Minibinder design against an Alistipes peptidyl-prolyl cis-trans isomerase

The starting design was an 81-residue minibinder that met its target through helices 2 and 3 and nearby loops. Its sequence was: MTREELLKKIAEALVSDYDSEGLDDAPEIVIYIKRKFGVDIDVFDAIPLAAGLPDLKDDPNKKEKIKIIVKSLEDYDFERR

The target was a peptidyl-prolyl cis-trans isomerase from an unclassified Alistipes, possibly a single domain of it: MYILVLAAAFGGCKDDETYLDKQRTSFESYLSRMDFSYTTPNGVYRYVANADREGYDREVPVEYGDSVSFDFAAYLFSSSIGALYYTNVKEWIPAKDLEVLNPEYWDFSTRRIKLGSASLVKGLEYGLVNSRQNDSLLLFMTSDLVYGTENMGVVNPDQPVVWAVKIKKVVKP

Predicted complex (target, then binder):
């Protein structure tokens, strides 16, 4: 009896994550429609848009402890990529939306982080590790890997997202 | 055809085909440009295109907006593919 319960637990006999499985299925459906190859490091769905492009130097890996500089655009996701809700690149904001932004809340500087810091969005951390300098990434994040049940204004609780991330510079410790 | 002529043709096609081809996110623009012109662009080159296209479909100033789209493509290395 006790051993059978442990075996059933490996088989997923308790499904507390049905809403997360729906989010994962929606990512897979979108990626399949686009014919994008992807990997799933620690549950983040990662597409490297420029992996096979000539002229891109991808020799420097991203590893824990590195200082990683990047630009990003963050989108809501439902069955496809939805509304942009944040970016650090002013030129990526539709002109009509740029006119009505509150500049107090928008920081247009290139981001720099130490990979493995406690304040990092987990989906971003998982998507960056073992990526390469100069990678153009799409990171599809289930809600538990980004904001979870928090209400972030335009980002509702249990909202999956997609981040477009350009890795600009990797500095080893 | 020259690089400038190619870029202009791409910009005109994006504006013309925005609604009929559903070019409302960057990955779809990447696929469209590859299919129609044989040109590979980075998804990040497509982000500002996707941001600008919805405002252009009924814009009486399409010429000005086409120039903006062409400028956003100027740094892309089409010769390398």
């Amino acid at each position: 009896m006790y051993i059978l319960v442990l075996a059933a637990a490996f088989g997923g006999c308790k499904d507390d994550e049905t809403y997360l499985d729906k989010q994962r299925t929606s990512f897979e459906s979108y990626l399949s429609r686009m014919d994008f190859s992807y990997t799933t490091p620690n549950g983040v769905y990662r597409y490297v848009a420029n992996a096979d492009r000539e002229g891109y130097d991808r020799e420097v890996p991203v590893e824990y402890g590195d200082s990683v500089s990047f630009d990003f655009a963050a989108y809501l996701f439902s069955s496809s990529i939805g509304a942009l809700y944040y970016t650090n690149v002013k030129e990526w904001i539709p002109a009509k939306d740029l006119e009505v932004l509150n500049p107090e809340y928008w920081d247009f500087s290139t981001r720099r982080i130490k990979l493995g810091s406690a304040s990092l969005v987990k989906g971003l951390e998982y998507g960056l590790v073992n990526s390469r300098q100069n990678d153009s990434l799409l990171l599809f994040m289930t809600s538990d890997l980004v904001y979870g049940t928090e209400n972030m204004g335009v980002v509702n609780p249990d909202q999956p997202v997609v981040w477009a991330v350009k890795i600009k510079k990797v500095v080893k410790p | 055809m020259t690089r400038e002529e190619l870029l202009k043709k791409i910009a005109e096609a994006l504006v013309s085909d925005y609604d009929s081809e559903g070019l409302d996110d960057a990955p779809e623009i990447v696929i469209y440009i590859k299919r129609k012109f044989g040109v590979d662009i980075d998804v990040f080159d497509a982000i500002p295109l996707a941001a600008g296209l919805p405002d252009l479909k009924d814009d009486p100033n399409k010429k000005e907006k086409i120039k903006i789209i062409v400028k956003s493509l100027e740094d892309y290395d089409f010769e390398r593919r």

All structures and outcomes here were computed, with each effect inferred by comparing predicted interfaces rather than by measurement.

Binder helix 2 laid P27, E28 and I31 against a patch formed by target R33, M34, F36 and I81. Helix 3 set F44, I47 and P48 against target W92, with V43 and A51 on either side. Binder loops added polar contacts with target Y30, R53, S136 and K166.

When D42→Y and Y76→W were introduced together into the starting design, predicted binding was greatly weakened. Both sat in binder loops, where D42 had formed a hydrogen bond with target S136 and a salt bridge with K166, and Y76 had hydrogen-bonded to target R53. The substitutions removed a charge and a hydroxyl while adding bulk. The variant could not be placed reliably, and the two effects could not be separated.

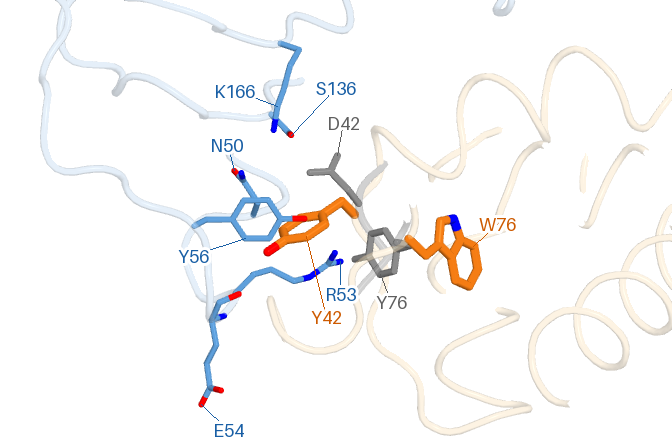
D42→Y and Y76→W laid onto the earlier pose near target R53, S136 and K166, with old side chains gray, new ones orange and target residues blue. These views use one predicted model apiece and draw its polar contacts as dashes; some don't hold up in repeat predictions, and the text doesn't count them.

Variant P27→D behaved in the prediction as a weaker binder than the starting design. In helix 2, the proline ring had rested against target F36 and I81. No dependable pose emerged with aspartate, probably because a carboxylate is costly to bury against nonpolar side chains.

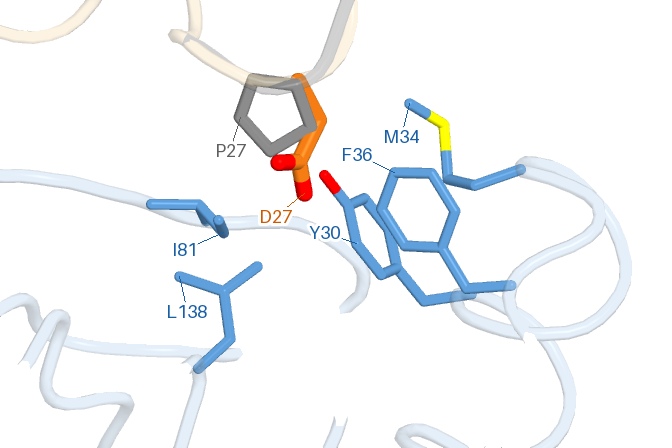
P27→D laid onto the earlier pose beside target M34, F36 and I81.

Introducing I47→V gave a steep decline in predicted binding. This helix 3 isoleucine had leaned on target W92, and the valine variant had no clear placement. Valine is just one carbon smaller, which suggests that the full reach of isoleucine was needed to meet the indole ring.

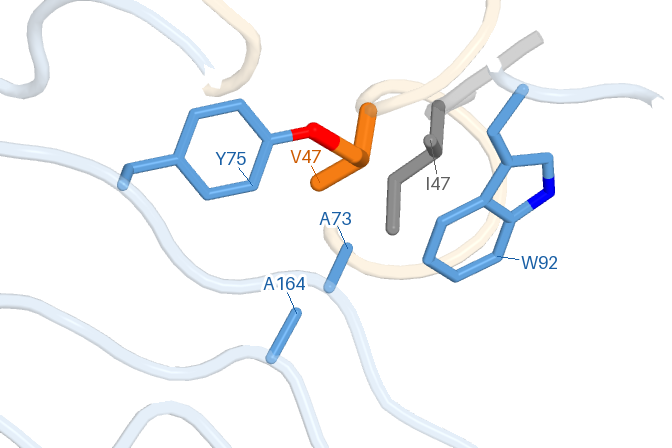
I47→V with target Y75, W92 and A164.

With E28→R, the model pointed to looser binding. The helix 2 glutamate had paired with target R33 and touched M34. Arginine would bring a positive charge toward R33, so repulsion is a plausible cause, although the variant's pose was too uncertain to show it.

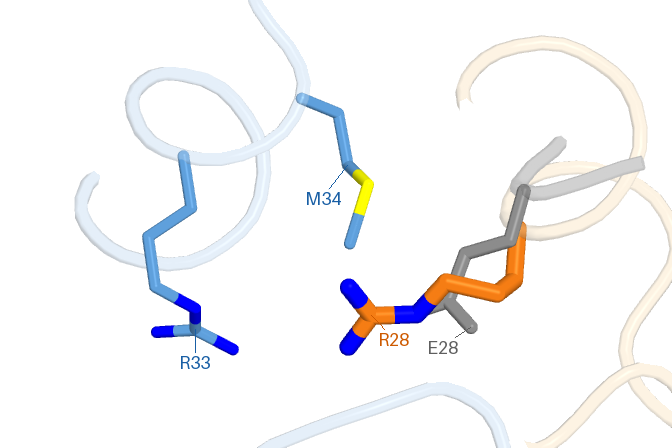
E28→R beside target R33 and M34.

Predicted affinity for D42→M fell far below that of the starting design. Methionine could replace neither the hydrogen bond to target S136 nor the salt bridge to K166, and no trustworthy pose was found. Made alone, this substitution suggested that the loop position needed a polar, probably acidic, side chain.

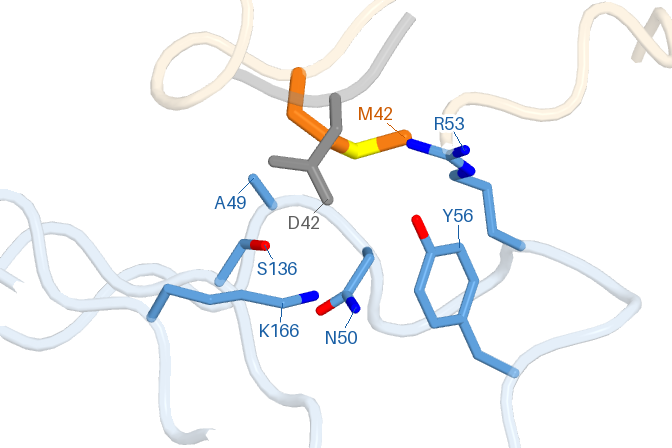
D42→M among target R53, Y56, S136 and K166.

When E28→Q was introduced, predicted binding was greatly improved, and this became the best design so far. Glutamine kept the contact with target M34 but gave up the salt bridge with R33. Elsewhere, binder D42 gained a hydrogen bond to target Y56, and binder F44 reached target L137. Taken with the arginine result, this suggests that a neutral amide suited the spot beside M34 better than either charge, perhaps by letting the binder settle differently. Later designs all kept Q28.

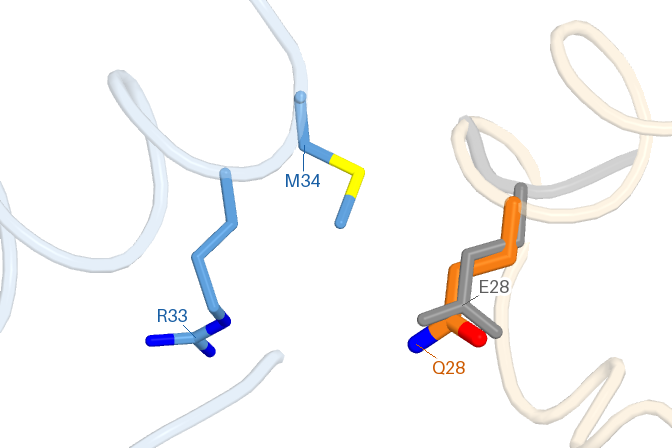
E28→Q beside target R33 and M34.

Variant D25→E was modelled as a much poorer binder than the best design so far. In the loop before helix 2, D25 had hydrogen-bonded to target Y30 and lain against I81. Glutamate kept the charge, yet the binder had no reliable placement. The extra methylene may have carried the carboxylate past its partner.

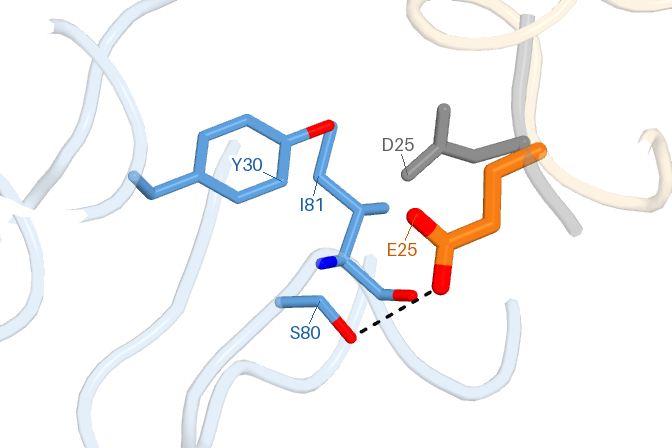
D25→E near target Y30, S80 and I81.

Introducing D25→N together with A51→L brought a large drop in expected binding. Asparagine removed the charge from the binder residue bonded to target Y30, while leucine enlarged a helix 3 alanine that had sat against target P94. A weaker hydrogen bond or crowding could each have contributed, but the pose was unresolved and neither substitution was tested alone.

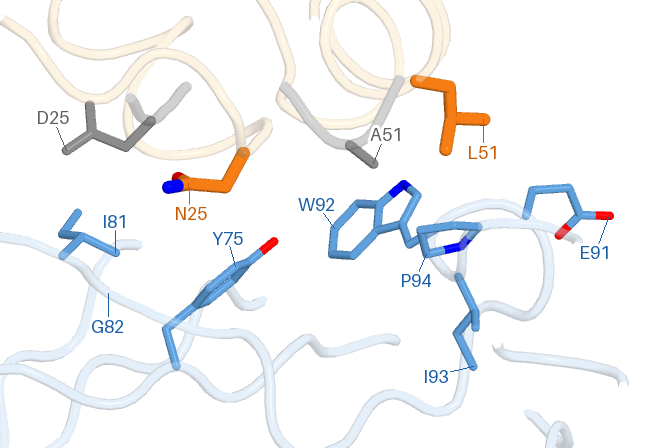
D25→N and A51→L with target I81, W92, I93 and P94.

With F44→Y, the prediction was for much looser binding. In helix 3, phenylalanine had nestled among target W92, S136, L137, A164, V165 and K166. Tyrosine kept only W92 and K166, and a new contact between binder I31 and target F36 did not compensate. The pocket apparently had little room for a hydroxyl at the tip of the ring.

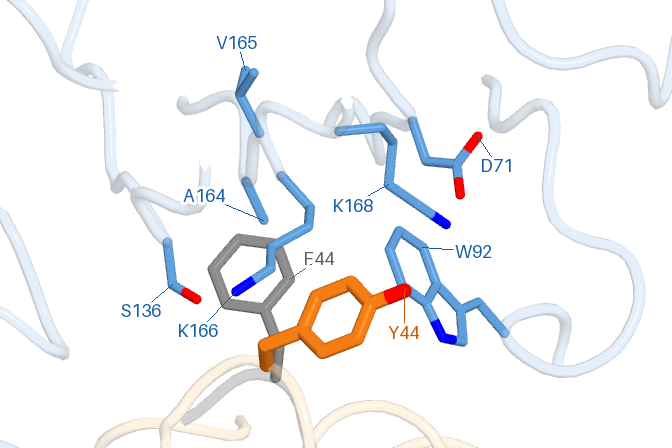
F44→Y among target W92, S136, A164, V165 and K166.

Computed affinity for D40→E declined sharply from the best design so far. There, this loop aspartate held target R53 through both a backbone hydrogen bond and a salt bridge. The glutamate variant did not settle into a credible pose. A longer side chain may have been unable to make the salt bridge while the backbone bond stayed in place.

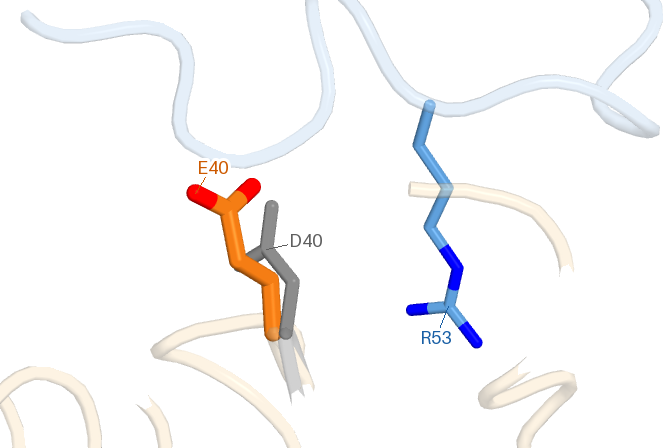
D40→E beside target R53.

When D40→F and D42→I were introduced together, predicted binding was severely weakened. In the best design so far, both binder aspartates met target R53, and D42 also bonded to Y56. No convincing pose was obtained with the hydrophobic pair. The loss could not be divided between them, but it agreed with the earlier signs that this loop needed its short acids.

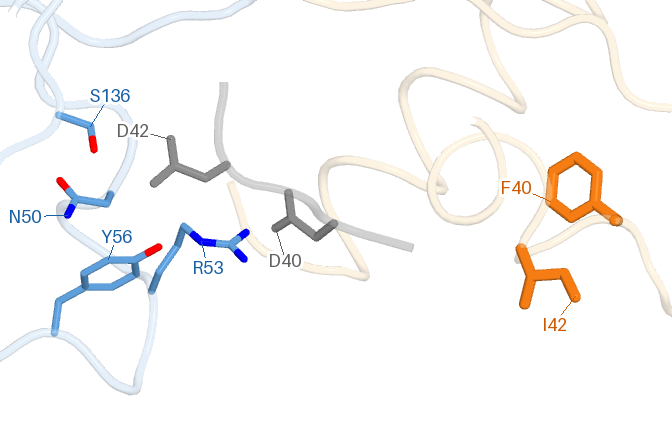
D40→F and D42→I laid onto the earlier pose near target R53, Y56 and S136.

Variant D55→E behaved as an improved binder in the model and became the best design so far. This helix 3 aspartate had hydrogen-bonded to the backbone of target A95, whereas glutamate lay against that residue. The added methylene may have provided more surface for contact while keeping the charge. E55 was carried forward.

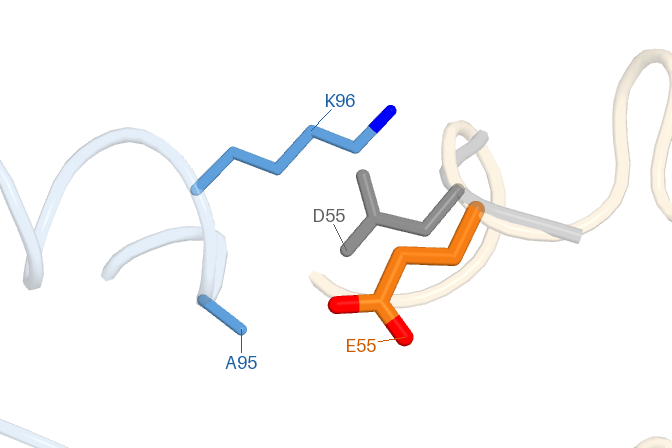
D55→E beside target A95 and K96.

Introducing K8→Y and R80→K together gave an improvement in predicted binding, and both were kept in the new best design so far. Neither binder position, one in helix 1 and the other in the C-terminal loop, touched the target consistently before or after. The contacts did not explain the gain, and neither substitution could be credited alone.

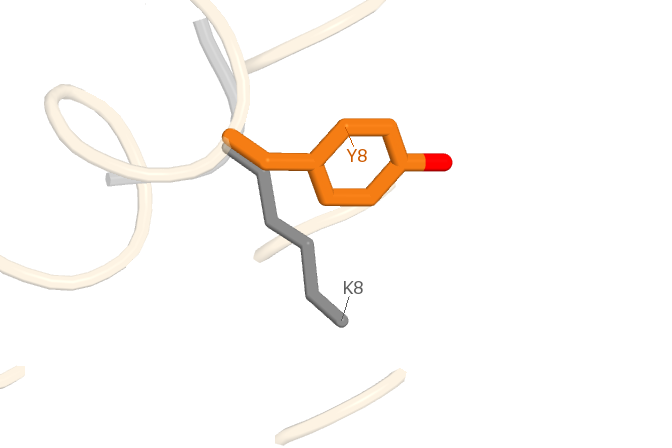
K8→Y, with no target residue close enough to be drawn.

With F44→W, modelled binding was looser than in the best design so far. The larger ring kept target W92, A164, V165 and K166 but traded S136 and L137 for D71 and F72. Binder V43 gained target F36 and L138, and binder D42 switched its hydrogen bond from target Y56 to S136. The binder also lost the D40 salt bridge to target R53 and the A51 contact with target P94. As with tyrosine, the pocket seemed to fit phenylalanine better than anything larger.

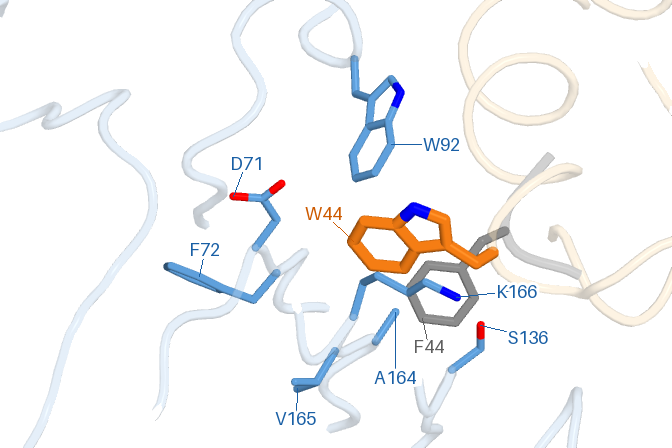
F44→W among target D71, F72, W92, A164, V165 and K166.

Predicted affinity for A51→R dropped far below the best design so far. The small helix 3 alanine had fitted against target P94, and the arginine variant could not be positioned with any certainty. A long, charged side chain probably crowded this close approach, which would also fit the earlier design containing leucine here.

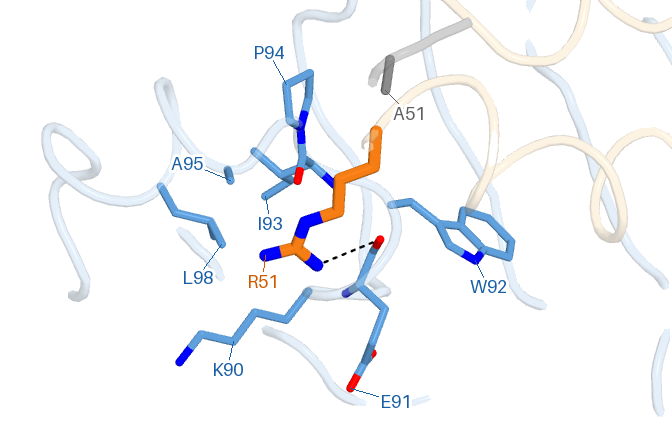
A51→R near target E91, W92, I93 and P94.

When V43→F was introduced, predicted binding was greatly weakened. In helix 3, valine had touched only target A49, while phenylalanine also reached S136, L137, L138 and A164. Binder I31 gained target F36, and binder D42 bonded to target S136. However, the D40 salt bridge and the D42 contact with target R53 were lost, as was the contact of binder F44 with target L137. The ring seems to have intruded on the F44 pocket and shifted the acidic loop, at a cost that outweighed its new contacts.

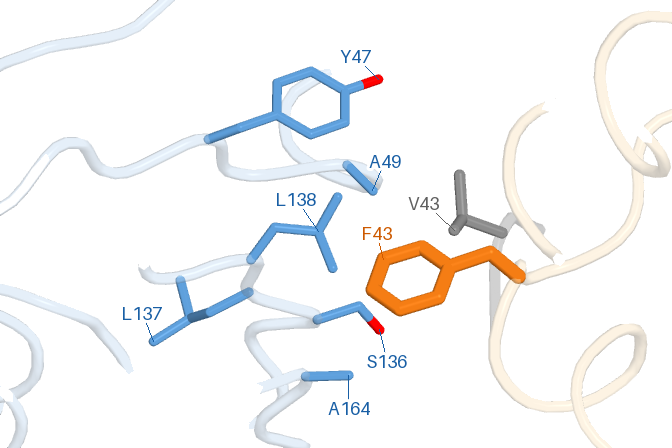
V43→F among target A49, S136, L137, L138 and A164.

The best design overall carried K8→Y, E28→Q, D55→E and R80→K. It was predicted to bind far better than the start, with a confidently modelled interface. Its sequence was: MTREELLYKIAEALVSDYDSEGLDDAPQIVIYIKRKFGVDIDVFDAIPLAAGLPELKDDPNKKEKIKIIVKSLEDYDFEKR

In this complex, binder E55 lay against target P94 and A95 and hydrogen-bonded to the backbone of A95 and K96. Binder D77 and E79 joined D40 and D42 around target R53, with D77 forming a salt bridge and E79 also bonding to the backbone of target E54.

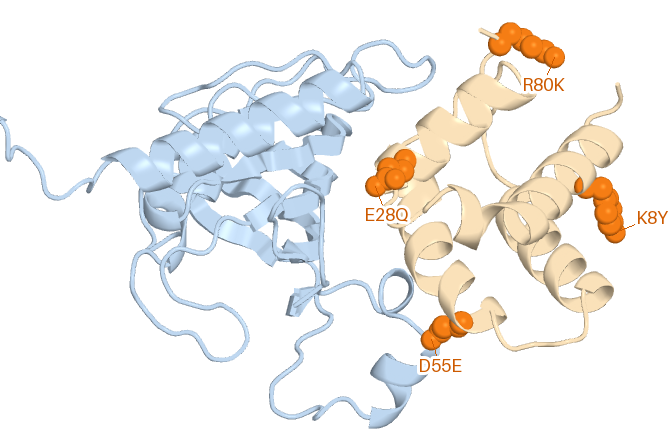
The final complex, with the target pale blue, the binder pale orange and side chains that differ from the start shown as orange spheres.

Overall, the predictions favored a closely fitted nonpolar core on binder helix 3: phenylalanine at 44 in the pocket between target W92 and the strands, I47 and P48 against W92, and small side chains at 43 and 51. At the target's M34, F36 and I81 patch, they favored proline at binder 27 and neutral glutamine at 28. Around this core they favored acids of the appropriate length, with aspartate at binder 25 for target Y30, aspartates at 40 and 42 for target R53 and Y56, and glutamate at 55 for target A95. They argued against enlarging binder positions 43, 44 or 51, shortening 47, placing a charge at 27 or 28, lengthening 25 or 40, and replacing the loop aspartates with hydrophobic residues.